A binder at this site faced a problem of mixed chemistry. Arginines and acidic residues lay close to exposed leucines, isoleucines and a proline, spread over helices and loops, so a partner had to cover greasy surface while accommodating charges of both signs. The target was a LuxR-family transcriptional regulator from Caulobacter, possibly just one domain of it, and the binder was a nanobody.

Target sequence: MTTRVLTPRLREVLILASDGLTAIQIGDALGLSYRTVNQYLSDAYKRLGARNRTQAVTIAVQRGEIPLARAAAE

Starting nanobody: QVQLVESGGGLVQAGGSLRLSCAASGSISSVDLIGWYRQAPGKQRELVAAIFSNGRTYYADSVKGRFTLSRDNAKNTVYLQMNSLKPEDTAVYYCNVLEDDQYWGQGTQVTVSS

Computed backbone of the complex, before any changes:
């Protein structure tokens, strides 16, 4: 059993990021500021051991923490 | 643990409407995310609409203004009302629920003819 490392809010942010949304667009969708979204992305990268968005999405999908979608096709 | 059953797909003329349903075997009132994805032949699966844990809804630009996502917690069911359908909306539509784990329905085919 894989221990989850993402909080619910971090999963929501990464799901939208995996669909290609910018931090501004993610903020619009979730009711968050651009700054808050970037803080969540940074936190998500740290928790996943990722260096960037692409790697973070890949790891989160591999761990089963976000749905298999757009990132799996790249 | 949670099983999802989609229904409501079918063949419809362009400009028509369909309502997709996703019935859950358990409570969906406290889940982290409820969403609809779609996958057209030869294309990547894409997020269409979602309800987040704070109650906000998201719609992809391609469906904004035409699709409406709602839920009935008493019936543990999520709906996707699809209006003004276009041939480009043709795809298999999947319901997804994120709780501790993620759960998917089997998919329901939507075909929009010209």
């Amino acid at each position: 059993m894989t221990t989850r490392v993402l909080t619910p809010r971090l999963r929501e942010v990464l799901i939208l990021a995996s669909d290609g949304l910018t931090a501004i667009q993610i903020g619009d969708a979730l009711g968050l500021s651009y700054r808050t979204v970037n803080q969540y992305l940074s936190d998500a990268y740290k928790r996943l051991g990722a260096r960037n968005r692409t790697q973070a999405v890949t790891i989160a999908v591999q761990r089963g923490e976000i749905p298999l979608a757009r990132a799996a096709a790249e | 643990q949670v099983q999802l059953v989609e229904s409501g797909g079918g063949l419809v003329q362009a400009g028509g409407s369909l309502r997709l349903s996703c019935a859950a075997s358990g409570s969906i009132s406290s889940v982290d995310l409820i969403g609809w994805y779609r996958q057209a032949p030869g294309k990547q699966r894409e997020l269409v609409a979602a309800i987040f844990s704070n109650g906000r809804t998201y719609y992809a630009d391609s469906v904004k203004g035409r699709f409406t996502l709602s839920r009935d917690n008493a019936k543990n069911t999520v709906y996707l009302q699809m209006n003004s359908l276009k041939p480009e909306d043709t795809a298999v539509y999947y319901c997804n629920v994120l709780e501790d784990d993620q759960y998917w329905g089997q998919g329901t085919q939507v075909t929009v003819s010209s």

All structures and outcomes here were model predictions, and experiments might show different effects on binding. Residues were numbered sequentially along each chain, without an antibody numbering scheme. Every change was made in the nanobody and compared with the working design, the best one up to that point.

Round 1 tried Glu99→Arg in CDR3, where the glutamate hydrogen-bonded through its backbone to the target's Arg4 and Arg11. The change was expected to make little difference and was not kept. The variant could not be placed with confidence, but a position that bonds through its main chain may plausibly tolerate even a reversal of charge.

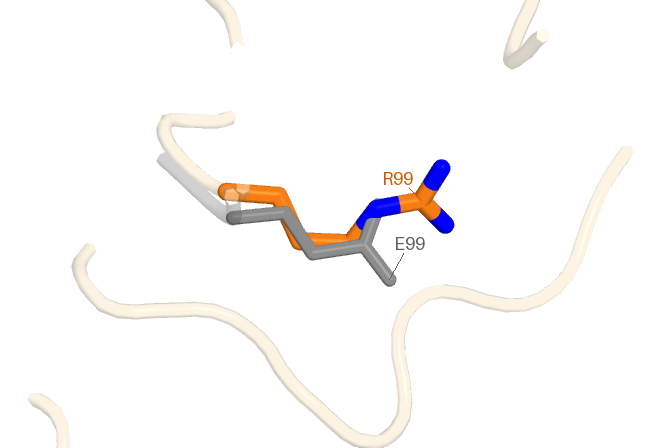
Glu99→Arg, with no target residue near enough to draw; close-ups show the old side chain in gray, the new one in orange and target residues in blue. Throughout, dashed lines are the polar contacts of just the one model drawn; some don't hold up in repeat predictions, and the text doesn't count them.

In round 2 came Tyr58→Val, replacing a CDR2 ring that rested on the target's Leu16 and Leu21. This was expected to hurt binding. No reliable pose emerged; valine, though hydrophobic, was probably too short to cover those leucines.

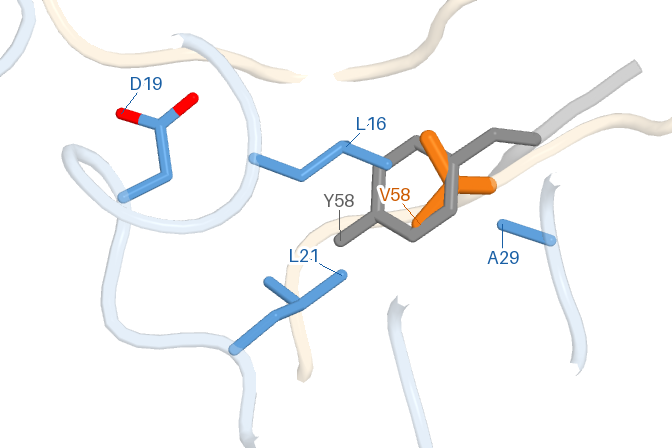
Tyr58→Val beside the target's Leu16, Asp19, Leu21 and Ala29.

Phe52→Ile, in round 3, altered the CDR2 residue lying against the target's Glu12, Leu16 and Leu30. It was expected to hurt, and the binding geometry became uncertain. A branched aliphatic chain may be a poor substitute for a flat ring spread over this helical surface.

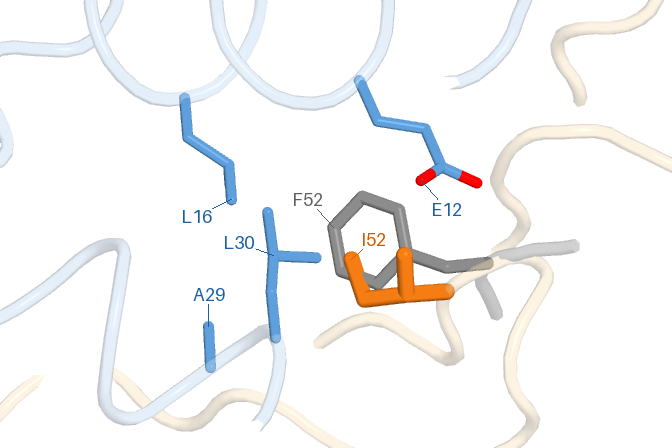
Phe52→Ile with the target's Glu12, Leu16, Ala29 and Leu30.

Round 4 made Leu98→Ile in CDR3, where leucine packed against the target's Arg11 and Pro67. Even this swap of isomers was expected to hurt. The complex was not modelled reliably, but since size was unchanged, branching next to the backbone was the likely difficulty.

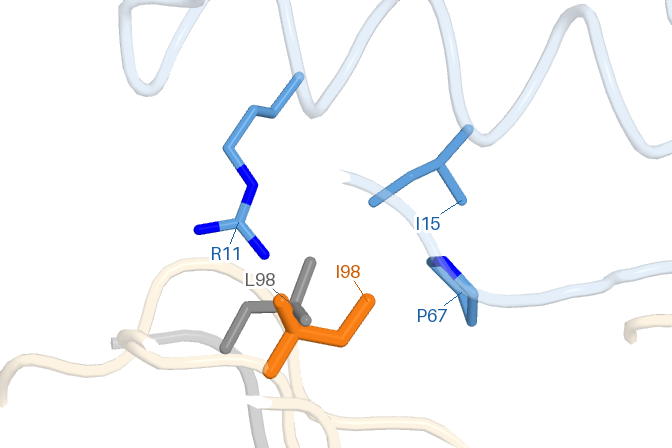
Leu98→Ile near the target's Arg11, Ile15 and Pro67.

Round 5 returned to the tyrosine covering the target's Leu16 and Leu21, with Tyr58→Ser. The expected effect was to hurt binding, again without a trustworthy pose. Serine offered a hydroxyl but presumably lacked the reach and nonpolar area of the ring.

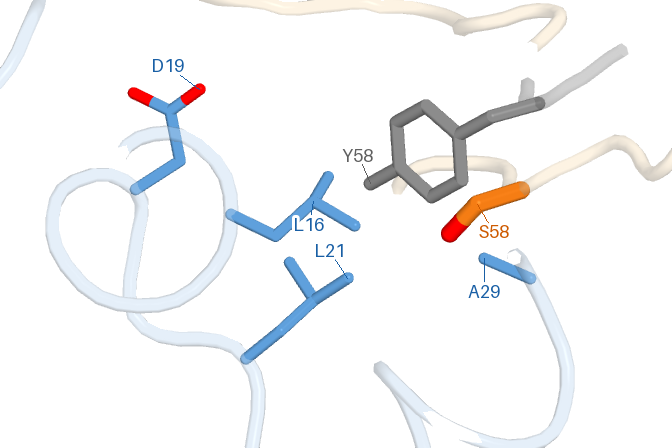
Tyr58→Ser and the target's Leu16, Asp19, Leu21 and Ala29.

Asn54→Lys followed in round 6, at a CDR2 position that hydrogen-bonded to the backbone of the target's Leu30. It was expected neither to help nor to hurt, and asparagine stayed. The lysine brought its positive charge near the target's Arg9, while the binder's Arg56 lost the target's Asp28 and Gly31, and the binder's Leu98 left the target's Pro67. These contacts did not explain why the change was tolerated.

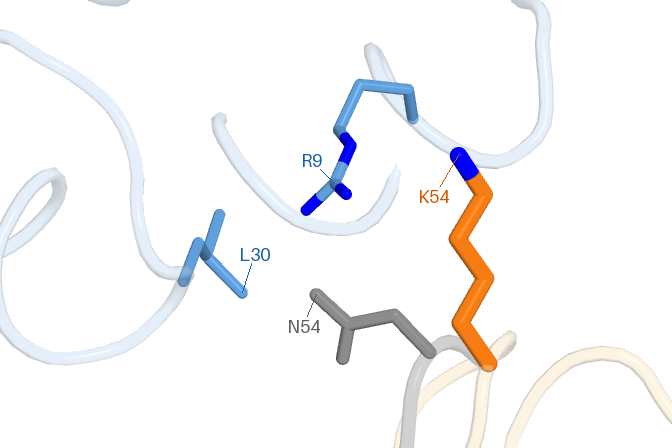
Asn54→Lys next to the target's Arg9 and Leu30.

For round 7, Tyr58→Thr again replaced the ring over the target's Leu16 and Leu21. It too was expected to hurt, and its placement was unresolved. With valine, serine and threonine all falling short, the shared deficit appeared to be size, whatever the polarity.

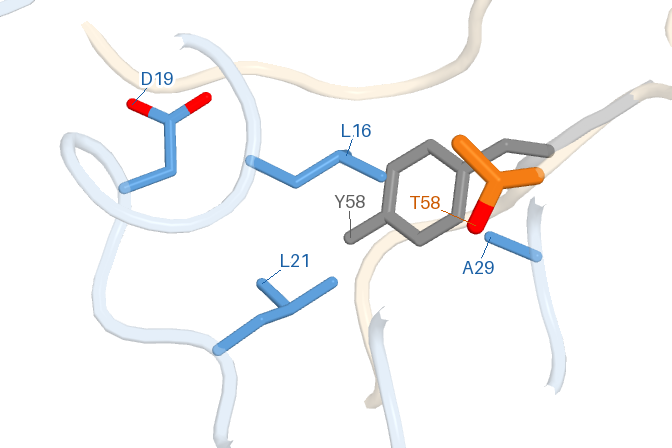
Tyr58→Thr facing the target's Leu16, Asp19, Leu21 and Ala29.

Round 8 introduced Arg56→Ile in CDR2. The arginine hydrogen-bonded to the backbone of the target's Asp28 and Ala29 and lay along its Leu30 and Gly31. Removing it was expected to hurt. There was no dependable pose to inspect, but an isoleucine side chain cannot donate hydrogen bonds to backbone carbonyls, which may have been the cost.

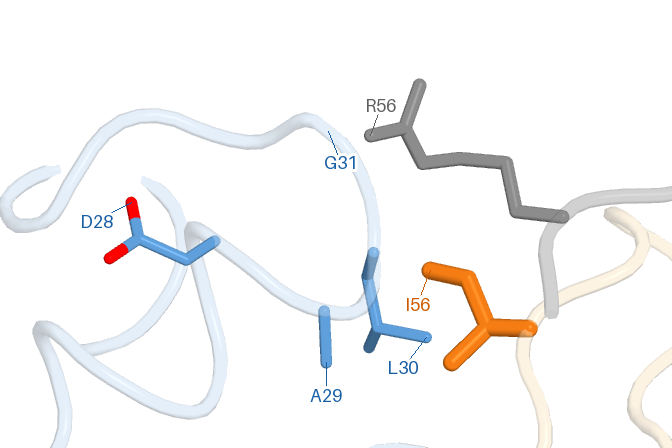
Arg56→Ile alongside the target's Asp28, Ala29, Leu30 and Gly31.

Arg56→Val, in round 9, replaced the same arginine on the target's Asp28 to Gly31 stretch. This was also expected to hurt, with the binder's position left in doubt. Like isoleucine, valine lacked the length, charge and donors that seemed to suit this spot.

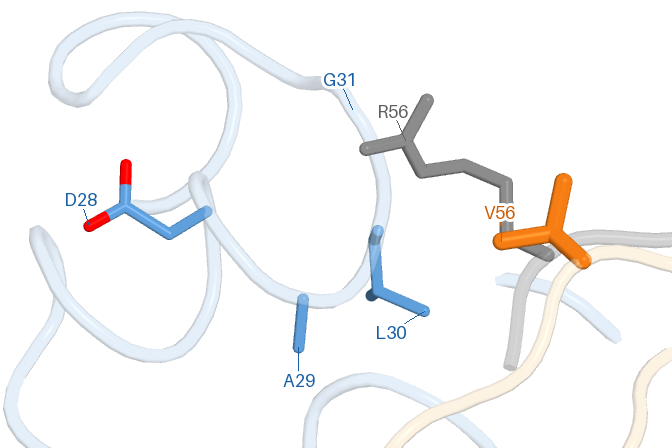
Arg56→Val, overlaid on the earlier design's pose, with the target's Asp28, Ala29, Leu30 and Gly31.

Round 10 tested Leu33→Phe in CDR1, where leucine only grazed the target's Ile15. The change was expected to help, and it entered the working design. Phenylalanine packed properly against that isoleucine, suggesting that the larger side chain filled spare room. Elsewhere the binder's Arg45 gained a backbone-to-backbone hydrogen bond with the target's Arg70, and the binder's Asn96 took over from Leu98 against the target's Pro67.

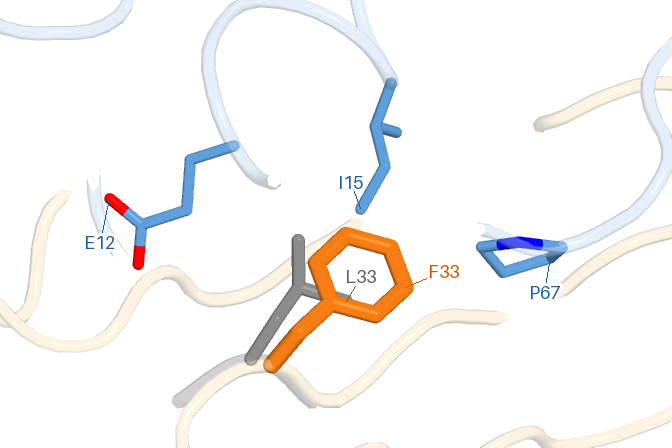
Leu33→Phe among the target's Glu12, Ile15 and Pro67.

Round 11 combined Glu99→Gln + Gln102→Leu in CDR3. The binder's Glu99 then had a backbone hydrogen bond to the target's Arg11, while its Gln102 bonded to the backbone of the target's Gly64 and Ile66 and leaned on Pro67. The pair was expected to leave binding about the same and was dropped. Gln99 made no lasting contact, and Leu102 packed on the target's Ile66 and Pro67. Nonpolar contact may have offset the lost hydrogen bonds, although framework contacts also rearranged.

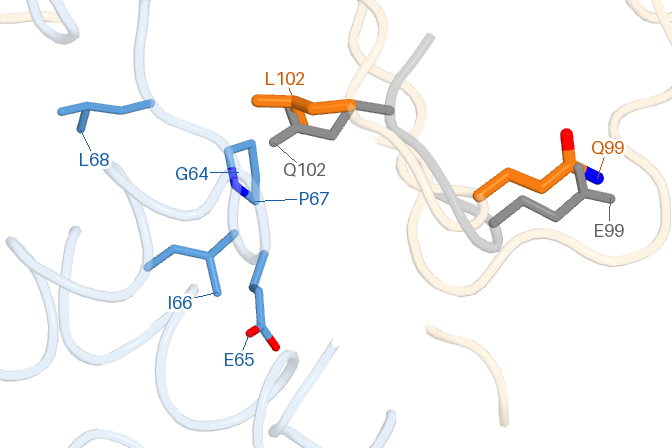
Glu99→Gln + Gln102→Leu with the target's loop from Gly64 to Leu68.

In round 12 the changes were Asp32→Leu + Phe52→His. The CDR1 aspartate formed a salt bridge with the target's Arg11 and touched its Pro8, and the phenylalanine covered the target's Glu12, Leu16 and Leu30. Together they were expected to hurt badly, and no convincing pose remained. Losing the ion pair or setting a more polar ring against leucines could each have contributed; the effects could not be separated.

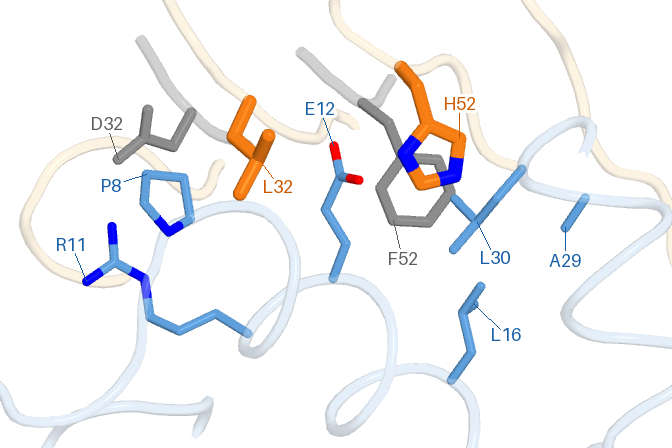
Asp32→Leu + Phe52→His with the target's Pro8, Arg11, Glu12, Leu16 and Leu30.

Round 13 applied Gln102→Asp to the residue that rested on the target's Pro67 and bonded to the backbone of its Gly64 and Ile66. This was expected to help and was carried forward. Aspartate kept the proline contact but bonded to the backbone of the target's Leu68 instead, probably because a short carboxylate is well suited to accept from a main-chain NH. Neighbouring contacts shifted too: the binder's Phe33 reached the target's Pro67, and the binder's Tyr37 traded that proline for the target's Ala69.

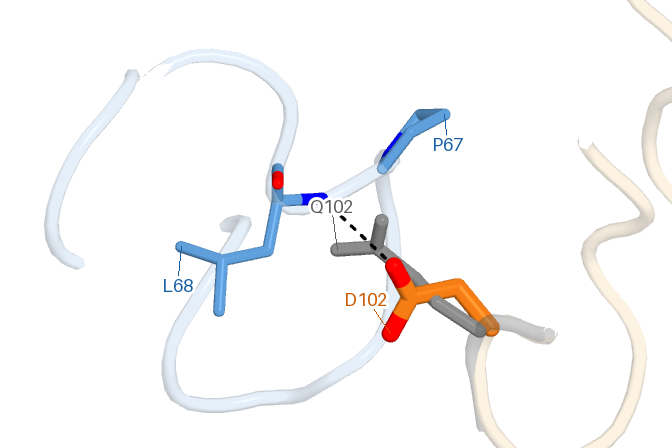
Gln102→Asp at the target's Pro67 and Leu68, with the old binder overlaid on the new pose.

Asp100→Tyr was the change in round 14. This CDR3 aspartate had begun in a salt bridge with the target's Arg4, but by now only brushed its Met1, Arg4 and Gly64. The replacement was expected to hurt severely and gave no credible pose. Such light contacts did not account for the loss, though the aspartate may have supported the loop's shape or offset nearby positive charge.

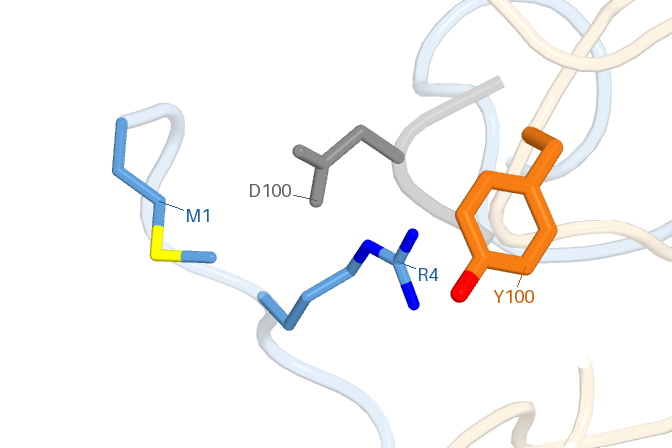
Asp100→Tyr, overlaid on the earlier design's pose, near the target's Met1 and Arg4.

Round 15 tried Arg56→Trp. The arginine now formed a salt bridge with the target's Glu12, packed on its Leu30 and bonded to that residue's backbone, despite sitting near the like charge of its Arg9. Tryptophan was expected to hurt a great deal, and the pose could not be established. Bulk did not rescue what isoleucine and valine had lost, pointing to a need for arginine's flexible, charged donor group.

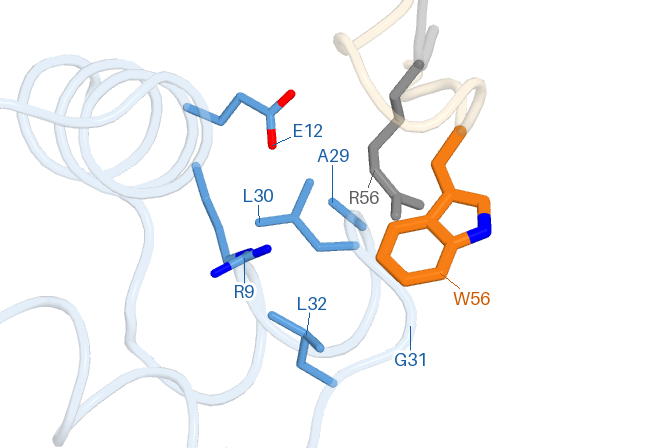
Arg56→Trp with the target's Arg9, Glu12 and Ala29 through Leu32.

Round 16 paired Asn54→Ser + Glu99→Arg. At this stage the asparagine hydrogen-bonded to the target's Glu12, and the glutamate's backbone to the target's Arg4. The combination was expected to help greatly, and both changes joined the working design. Ser54 and Arg99 kept those same bonds, while the binder's Gln44 gained packing on the target's Arg70 and the binder's Trp104 on the target's Leu68. The local contacts did not explain so large a gain. Glu99→Arg alone had been neutral, but in an earlier design, so neither change could be given the credit.

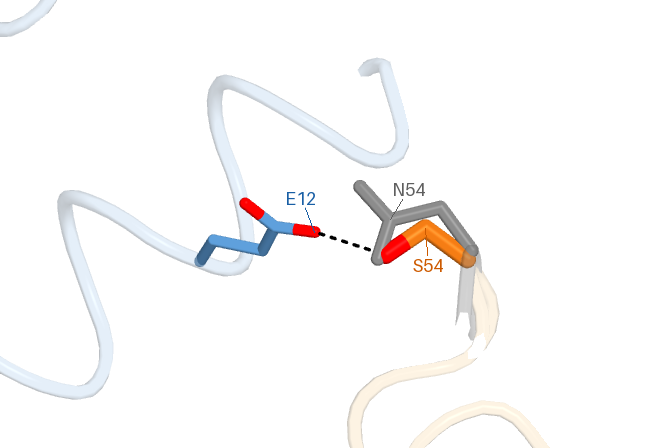
Asn54→Ser, one of the paired changes, beside the target's Glu12.

In round 17, Asp102→Glu lengthened the side chain that touched the target's Pro67 and bonded to the backbone of its Leu68. The extra carbon was expected to hurt. Glutamate retained those interactions and also packed on that leucine, but the binder's Trp104 lost its own contact there. The longer chain may have displaced a more useful partner.

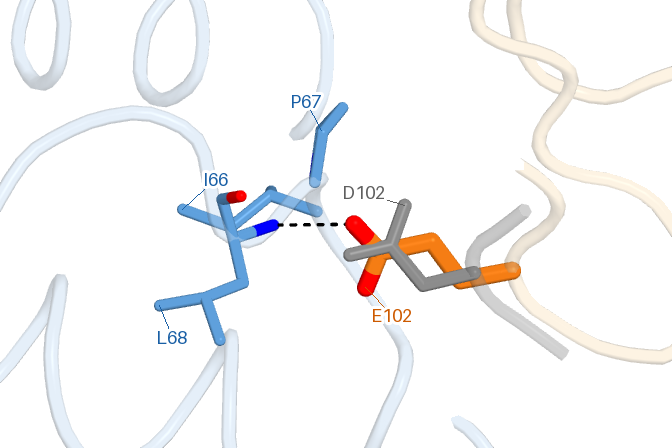
Asp102→Glu against the target's Ile66, Pro67 and Leu68.

Round 18 brought Asp32→Tyr + Arg99→Lys. The aspartate had a salt bridge to the target's Arg4 and packed on its Arg11, and the binder's Arg99 bonded to the target's Arg4 through its backbone. No appreciable difference was expected, so the working design stood. Tyr32 lay against both target arginines, perhaps replacing the ion pair with favorable ring contact, and Lys99 preserved the backbone bond.

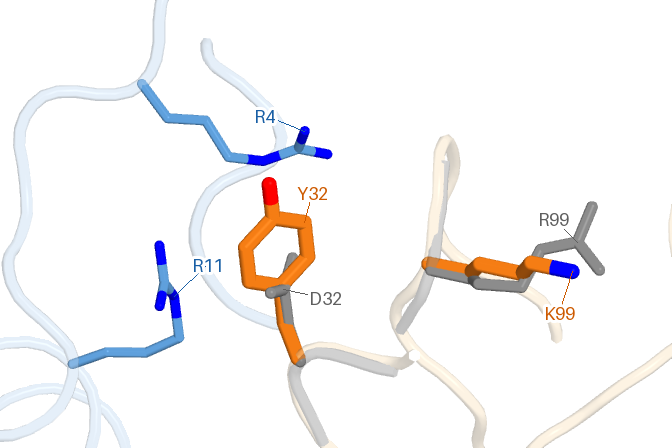
Asp32→Tyr + Arg99→Lys with the target's Arg4 and Arg11.

Leu98→Tyr, in round 19, replaced a leucine that now packed on the target's Ile66. It was expected to hurt heavily. The tyrosine lay against the target's Arg4 and Arg11 instead, and the whole pose shifted: the binder's Phe33 lost the target's Pro67, and the binder's Gln44 lost its hydrogen bond to the target's Arg70. Taken with the isoleucine result, this suggested a space selective for leucine's shape.

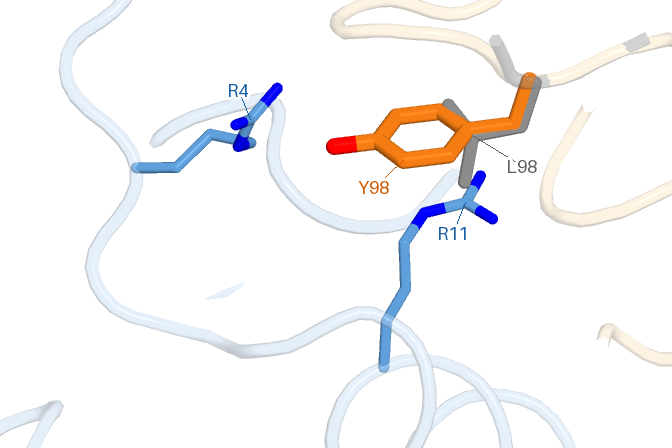
Leu98→Tyr near the target's Arg4 and Arg11, with the old binder overlaid on the new pose.

The best design overall was the one from round 16, carrying Leu33→Phe + Asn54→Ser + Glu99→Arg + Gln102→Asp. It was predicted to bind far better than the starting nanobody, and its interface was modelled with confidence.

Final nanobody: QVQLVESGGGLVQAGGSLRLSCAASGSISSVDFIGWYRQAPGKQRELVAAIFSSGRTYYADSVKGRFTLSRDNAKNTVYLQMNSLKPEDTAVYYCNVLRDDDYWGQGTQVTVSS

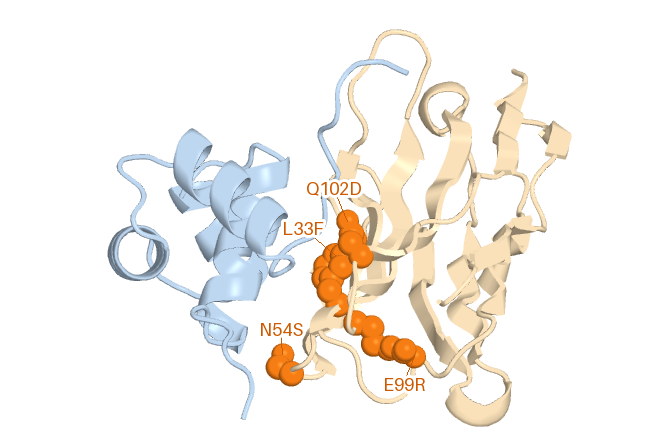
The whole final complex, with the target in pale blue, the binder in pale orange and side chains that differ from the start as orange spheres.

On the target's helical face, the predictions favored aromatic cover: the binder's Phe33 on the target's Ile15 and Pro67, Phe52 on its Glu12, Ile15 and Leu16, and Tyr58 on its Leu16, Leu21 and Ala29. They also favored polar partners for the target's Glu12, supplied by the binder's Arg56 and Ser54. Along the target's Ile66 to Ala69 loop, fit seemed to matter most, with leucine preferred at binder position 98 and a short aspartate at 102 bonding to the target's backbone beside the binder's Trp104. The binder's framework residues Gln39, Gln44, Arg45 and Leu47 added hydrogen bonds around the target's Glu74, Arg70 and Asp19, though none was varied.

Near the target's Arg4 and Arg11 there was some freedom, since binder position 99 bonded through its backbone and position 32 accepted tyrosine in a paired change. The predictions argued against small side chains at binder position 58, isoleucine at 52, hydrophobic replacements at 56, isoleucine or tyrosine at 98, glutamate in place of aspartate at 102, and tyrosine at 100, however lightly the aspartate there appeared to touch the target.